# Fitting a nanobody to the loops of a bacterial C_GCAxxG_C_C protein

A site built largely from loops poses a mixed chemical problem. Exposed backbone groups need hydrogen-bond partners once water is displaced, while nearby nonpolar and charged side chains make demands of their own. The target here, a bacterial protein of the C_GCAxxG_C_C family, presented such a surface, with glycines, methionines and charged residues in the loops between its helices. The binder was a nanobody (VHH). All structures and binding effects were predicted in silico, and none was measured.

Target sequence: MSRISLGDEKHKKGYSCSQAVACVFCDEMGLDEETVFKLTEGFGAGMADMQGVCGALSGAAMVIGMKNSTANLGQPDSKAATMKTVRELVAKFRDMNGSTICKDLKGMETGKVLRSCPGCIEDAIKLTEEALAKMEE

Starting nanobody: QGQLVESGGGLVQPGGSLRLSCADAGDHFEIFYMAWYRQAPGKERELVARISSEGTPKYADFVKGRFTISRDNAKSTLYLQMNSLKPEDTAMYYCARFDIVRDGEFYWGQGTRVTVSA

Predicted starting complex, target first:
Amino acid sequence: MSRISLGDEKHKKGYSCSQAVACVFCDEMGLDEETVFKLTEGFGAGMADMQGVCGALSGAAMVIGMKNSTANLGQPDSKAATMKTVRELVAKFRDMNGSTICKDLKGMETGKVLRSCPGCIEDAIKLTEEALAKMEE
Amino acid sequence: QGQLVESGGGLVQPGGSLRLSCADAGDHFEIFYMAWYRQAPGKERELVARISSEGTPKYADFVKGRFTISRDNAKSTLYLQMNSLKPEDTAMYYCARFDIVRDGEFYWGQGTRVTVSA
Repeated sequence: MSRISLGDEKHKKGYSCSQAVACVFCDEMGLDEETVFKLTEGFGAGMADMQGVCGALSGAAMVIGMKNSTANLGQPDSKAATMKTVRELVAKFRDMNGSTICKDLKGMETGKVLRSCPGCIEDAIKLTEEALAKMEE
Repeated sequence: QGQLVESGGGLVQPGGSLRLSCADAGDHFEIFYMAWYRQAPGKERELVARISSEGTPKYADFVKGRFTISRDNAKSTLYLQMNSLKPEDTAMYYCARFDIVRDGEFYWGQGTRVTVSA
């Protein structure tokens, strides 16, 4: 079963966009699903007030951070590389969908949805897989 | 369930007032953003006003202080007080809610008609 199909199933069970995206990458993150589920819960619905970034993107950013960070607590040295990968992913999502902001994607200002929640999850999972594959090169 | 029922529309003269109501039969009304949209014949739907769960409003520019959005969380009801009505305000008015538990998905009711006769 693809990560996209698993993300859709989890979202239908009640996972938020952030949970559905991040939880299908637990193998890449080296974390159990319960931990990832808890860590991502607060990022749904644009950090709970629709004014923030799409939760699907927040979930993707966590996956990329877990995969790319060196976790050098004494002398942090991986932020630039991590943020570059996240920035590229976010830019692609913006180009595909017209915004990265929850309220915009859901059409709060216009009454027209730019991208559905399942669509945002699908797009974010696909873009995360692409980013991870590129990192292994 | 997210059933929204708008009421309070009608025919009024320019300069008149109406108060629209929107009853939400769904759960957890107090945590949702709520909004009023309108659609005039042959035009696109447009935002009139929205209100956060805490009661912070935002208005479209054309409102210019004439309308007031409010909510009563105890009654699960959204309101739009419309004053100084103009013929340009003639439209179907829709209540909408943004369900943050469902990642900000929104839905709206059947609408209530407001007609401002010139």

Residues were numbered sequentially along each chain, without an antibody numbering scheme. In the starting model, the nanobody reached the target with its three binding loops, CDR1, CDR2 and CDR3, and with part of its framework. Each mutant was made from the best design so far and compared with it.

## The methionine patch and the cysteine site

The double mutant Tyr33Arg/Phe98Tyr was predicted to destabilize the complex severely. In the starting nanobody, Tyr33 of CDR1 hydrogen-bonded to target Gln51 and lay against target Met108, while Phe98 of CDR3 touched both Met50 and Met108 of the target. Flexible methionine side chains fit well against aromatic faces, and these mutations brought a charge and a hydroxyl toward that nonpolar patch. The mutant could not be placed reliably on the target, however, and this comparison alone could not divide the blame.

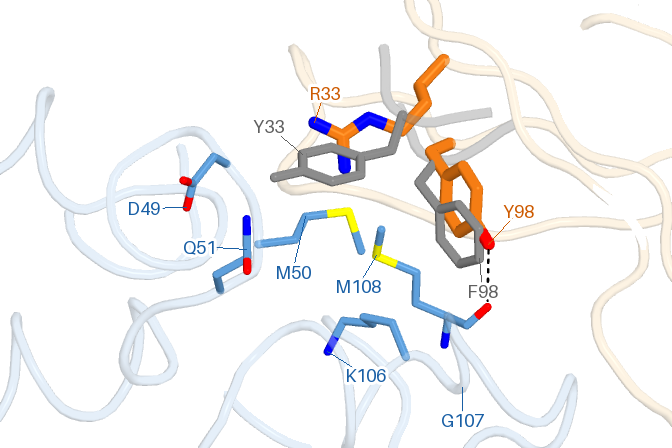
Tyr33Arg/Phe98Tyr, with old side chains in gray, new ones in orange, and target residues including Met50, Gln51 and Met108 in blue. Only one of the repeated predictions is pictured each time, with dashes for its possible hydrogen bonds; the text follows the consensus of the predictions, so the two can differ.

With Phe98Leu, computed binding went down. Leucine kept the position hydrophobic but offered no flat ring to target Met50 and Met108. No trustworthy structure emerged, so it was only an inference that the patch needed a particular shape as well as a nonpolar partner.

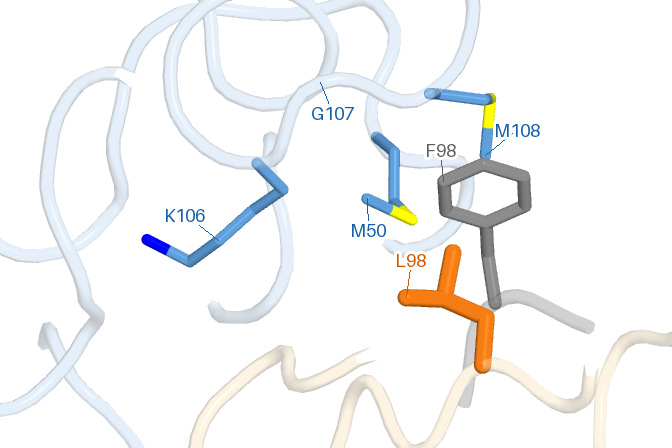
Phe98Leu beside target Met50, Lys106, Gly107 and Met108.

Phe98Ile/Phe106Thr underperformed in silico. Besides removing the ring next to the target methionines, it replaced a second CDR3 phenylalanine, which had rested on target Gly111 and Val113. Isoleucine and threonine both branch close to the backbone and reach less far than phenylalanine. Either might have left a gap, but the binding geometry was too uncertain to show one.

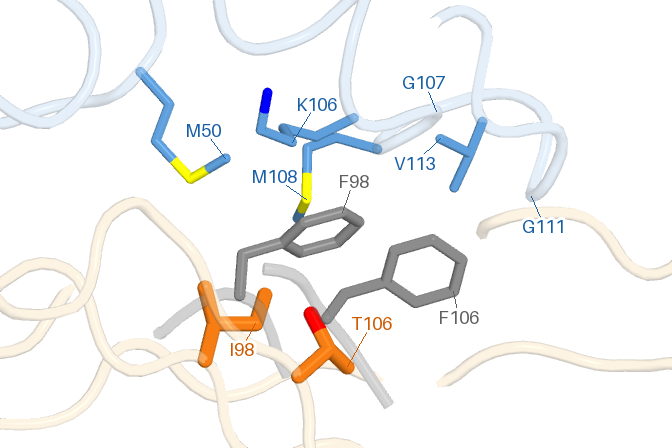
Phe98Ile/Phe106Thr with target Met50, Met108, Gly111 and Val113.

The CDR3 mutation Asp103Tyr was predicted to weaken binding. The aspartate had nestled against target Ser16, Cys17 and Cys117, forming hydrogen bonds to target His11 and the backbone of Cys17. A short side chain ending in a carboxylate is well suited to accepting hydrogen bonds from backbone amides. Tyrosine probably could not reproduce that close polar fit, although its own contacts remained unresolved.

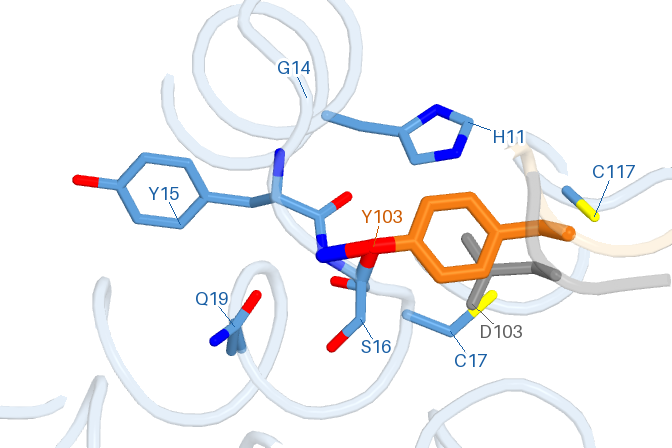
Asp103Tyr near target His11, Ser16, Cys17 and Cys117.

On its own, Phe98Tyr was predicted to be deleterious. The only addition was a hydroxyl on the ring that had contacted target Met50 and Met108. Without a dependable model, the extra length and the cost of burying that hydroxyl were both plausible causes. The loss was smaller than for Tyr33Arg/Phe98Tyr, which suggested that the arginine had done further harm in that pair.

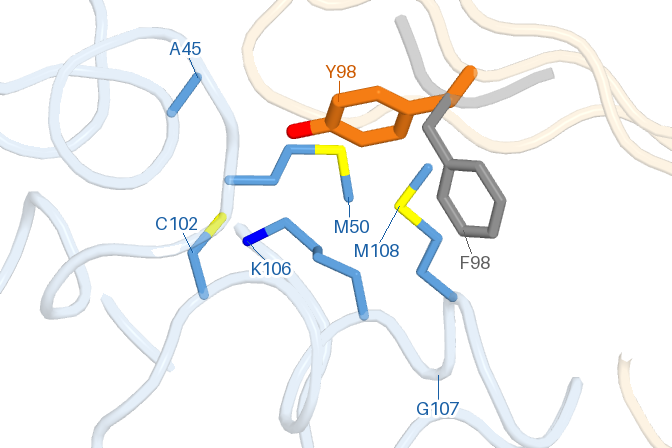
Phe98Tyr among target Ala45, Met50, Cys102, Lys106, Gly107 and Met108.

Tyr33Phe left computed binding about where it was. The tyrosine's hydrogen bond to target Gln51 and its contact with target Met108 gave way to packing between the phenylalanine and target Asp49. The hydroxyl thus seemed dispensable while a ring remained, perhaps because a hydrogen bond to a protein often does little more than replace one to water. The mutation was not carried forward.

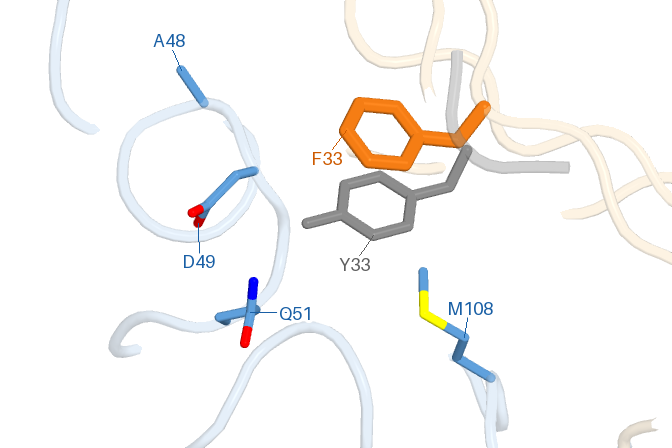
Tyr33Phe with target Ala48, Asp49, Gln51 and Met108.

Computed binding fell with Asp103Met/Gly104Ile. Methionine lacked the carboxylate that had bonded to target His11 and Cys17, and isoleucine added bulk where the CDR3 glycine had only grazed target Ala45, Met50 and Lys106. Lost polar contacts and a distorted loop were both possible, but the mutations came together and yielded no clear bound arrangement.

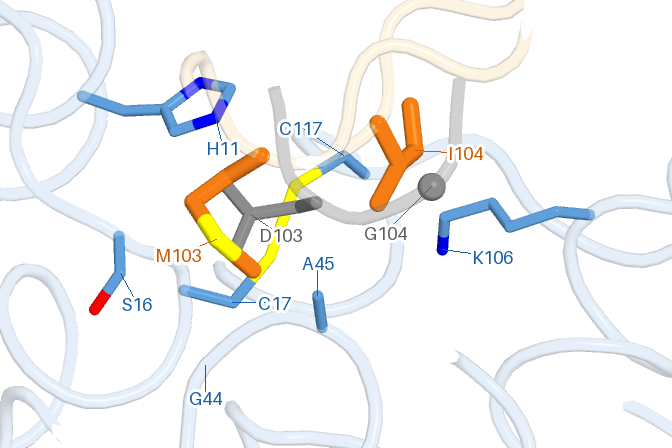
Asp103Met/Gly104Ile near target His11, Cys17, Ala45, Lys106 and Cys117.

In CDR2, Arg50Trp was predicted to be neutral. The arginine had scarcely reached target Met108, whereas the broad indole settled against it, and the nanobody's framework Trp108 gained contact with target Gly111. Meanwhile, binder Tyr33 lost its hydrogen bond to target Gln51, as did binder Asp103 to target His11. Gains and losses apparently cancelled, and the starting nanobody remained the best design so far.

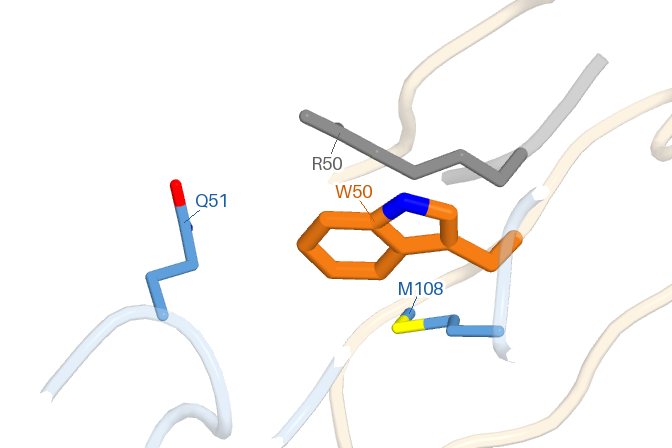
Arg50Trp beside target Gln51 and Met108.

Gly104Trp was predicted to destabilize the complex. The glycine's marginal contact with target Ala45, Met50 and Lys106 did not necessarily mean that there was a cavity to fill. Glycine permits close approaches and backbone angles that other residues resist, and CDR3 may have depended on either property. The tryptophan's position could not be established with confidence.

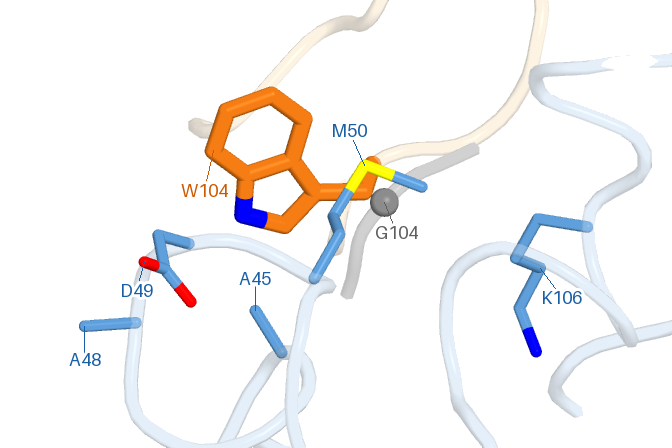
Gly104Trp with target Ala45, Ala48, Asp49, Met50 and Lys106.

## The glycine–valine edge and the CDR1 flank

Phe106Leu was predicted to strengthen binding. Leucine lay against target Gly111 and Val113, just as phenylalanine had, so the visible differences were elsewhere. Binder Arg50 now packed against target Met108, binder Arg102 hydrogen-bonded to the backbone of target His11, and binder Trp108 met target Gly111, although binder Leu47 lost contact with target Glu109. A smaller side chain that was still nonpolar may have let the surrounding surfaces settle together. This mutant became the best design so far.

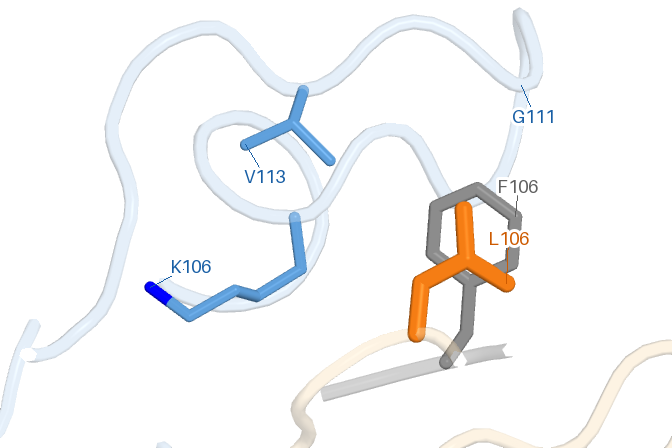
Phe106Leu beside target Lys106, Gly111 and Val113.

Computed binding went up when Phe32Asn was added. Neither residue at this CDR1 position made a lasting contact with the target, and the hydrogen bond from binder Arg102 to target His11 disappeared, so the contacts did not explain the gain. An effect on the shape of CDR1 was one possibility. The mutation was carried forward together with Phe106Leu.

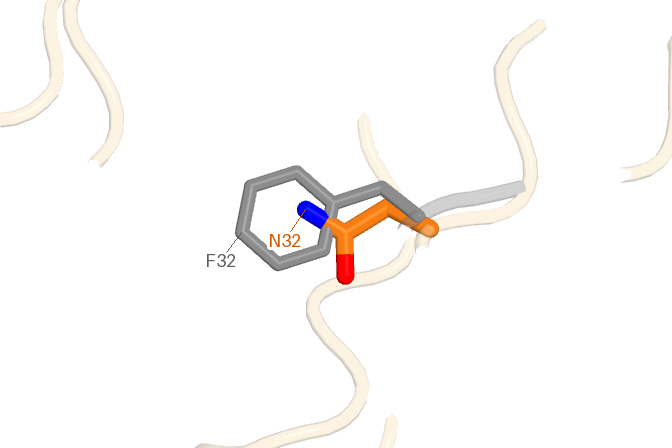
Phe32Asn, with no target residue close enough to be drawn.

## The CDR3 contact face and its neighbors

Asp103Tyr/Leu106Tyr underperformed by a wide margin in silico. In the best design so far, Asp103 hydrogen-bonded to the backbones of target Cys17 and Ala45. Tyr103 still touched both, and made a backbone hydrogen bond with target His11, but the aspartate's bonds were gone. Tyr106 gave up the leucine's contact with target Val113 and only brushed target Lys106.

The disturbance spread: binder Arg50 lost a salt bridge to target Glu109, and binder Phe98 and Ile100 lost contact with target Gly107 and Met50, respectively. The larger side chains may together have shifted the nanobody out of register, though their separate shares were unknown.

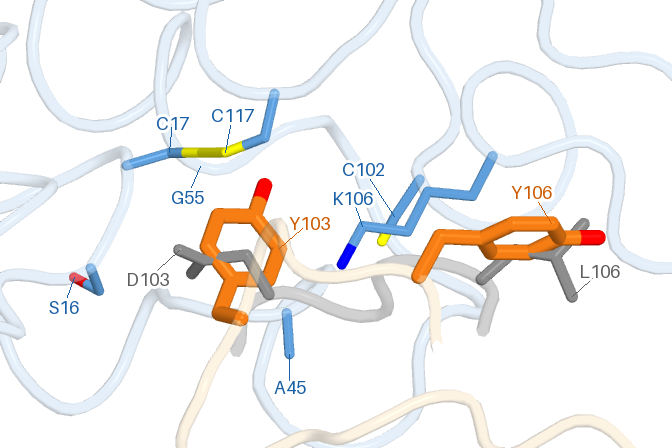
Asp103Tyr/Leu106Tyr with target Ser16, Cys17, Ala45, Lys106 and Cys117.

Ile100Tyr was predicted to weaken binding greatly. This CDR3 isoleucine had fitted against target Ala45, Ala48 and Met50, a nonpolar surface suited to a compact, branched side chain. Of these, tyrosine kept only Ala48, adding a hydrogen bond to its backbone, while binder Tyr33 lost its bond to target Gln51. The new polar contact apparently could not repay the lost packing.

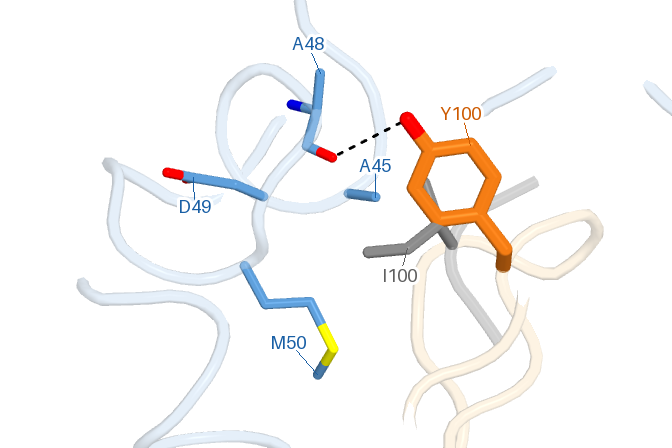
Ile100Tyr near target Ala45, Ala48, Asp49 and Met50.

For Lys58Tyr/Ile100Trp, computed binding dropped steeply. The CDR2 lysine had formed a salt bridge with target Glu109, which the uncharged tyrosine hardly touched. Trp100, despite its size, retained only target Ala48 among the isoleucine's partners. Binder Tyr33 again lost its bond to target Gln51, and binder Phe98 and Trp108 drew away from target Gly107 and Gly111. The resemblance to Ile100Tyr suggested that large rings fitted poorly at position 100, but the cost of breaking the salt bridge was not isolated.

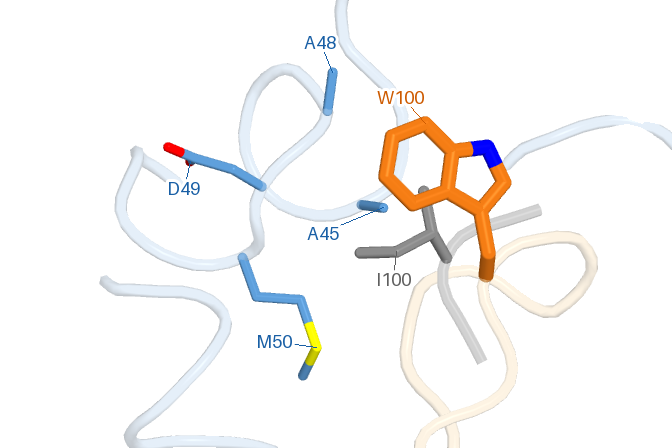
Ile100Trp near target Ala45, Ala48, Asp49 and Met50.

Ile31Leu/Phe98His was predicted to stabilize the complex. Position 31 in CDR1 had no persistent target contact before or after. His98 preserved the phenylalanine's packing against target Met50, Lys106 and Met108, though not Gly107. Binder Tyr33 gained a hydrogen bond to the backbone of target Asp49, and framework Tyr37 gained both a contact with target Thr110 and a hydrogen bond to the backbone of target Gly111.

Histidine is flat, unlike leucine and isoleucine, and shorter than tyrosine, so a preference for a compact ring would fit every variant at position 98. Neither mutation was tested alone, however, and the credit belonged to the pair. Both were kept.

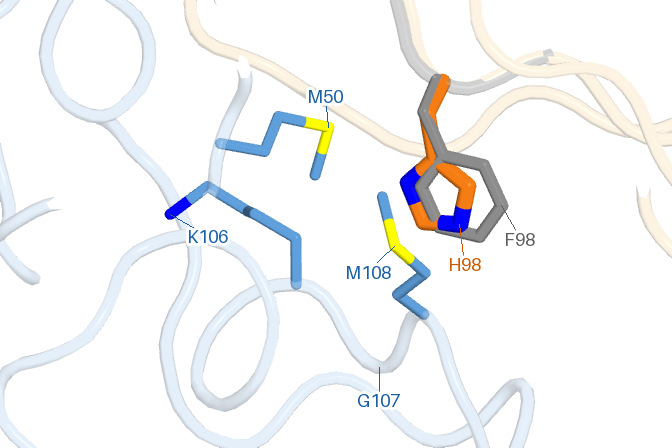
Phe98His beside target Met50, Lys106, Gly107 and Met108.

Asp103Ile/Gly104Tyr was predicted to be strongly deleterious. An isoleucine side chain could not replace the aspartate's hydrogen bonds to the backbones of target Cys17 and Ala45, and tyrosine put a large ring where there had been no side chain. No reliable complex was obtained, but the result agreed with the earlier losses at both positions.

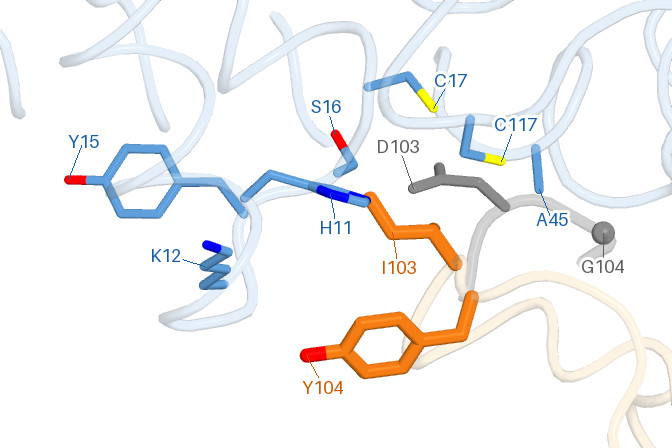
Asp103Ile/Gly104Tyr with target His11, Ser16, Cys17, Ala45 and Cys117.

## The interface as a whole

The best design overall carried Ile31Leu/Phe32Asn/Phe98His/Phe106Leu. It far outperformed the starting nanobody in silico, and its interface was modelled with confidence.

Final nanobody: QGQLVESGGGLVQPGGSLRLSCADAGDHFELNYMAWYRQAPGKERELVARISSEGTPKYADFVKGRFTISRDNAKSTLYLQMNSLKPEDTAMYYCARHDIVRDGELYWGQGTRVTVSA

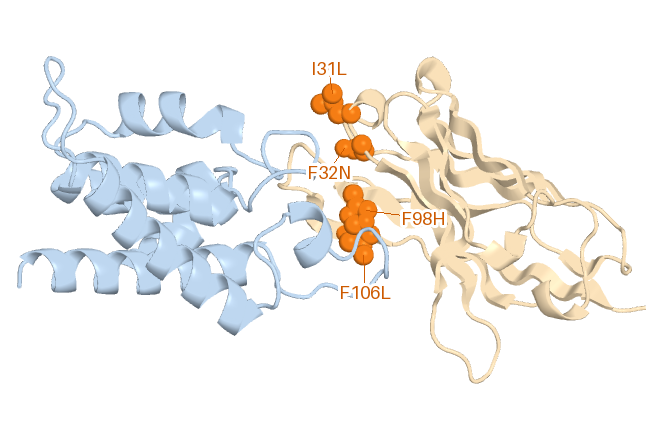
The whole final complex, with the target in pale blue, the nanobody in pale orange, and side chains that differ from the start as orange spheres.

The predictions favored a binder whose CDR3 met this target with compact side chains. Position 98 did best with a modest flat ring, histidine or phenylalanine, against target Met50 and Met108. Position 100 suited isoleucine on the target's alanine and methionine surface, and position 103 suited aspartate bonded to the target backbone, with glycine next to it. At position 106, leucine was preferred to phenylalanine beside target Gly111 and Val113.

Around this core, binder Tyr33 and Tyr37 combined packing with hydrogen bonds, although phenylalanine served about as well at position 33. Salt bridges joined binder Glu44 to target Lys112, and binder Arg50 and Lys58 to target Glu109. Away from direct contact, asparagine was favored over phenylalanine at binder position 32. The changes to avoid, according to the predictions, were aliphatic side chains or tyrosine at position 98, large rings at position 100, loss of the carboxylate at position 103, and added bulk at position 104.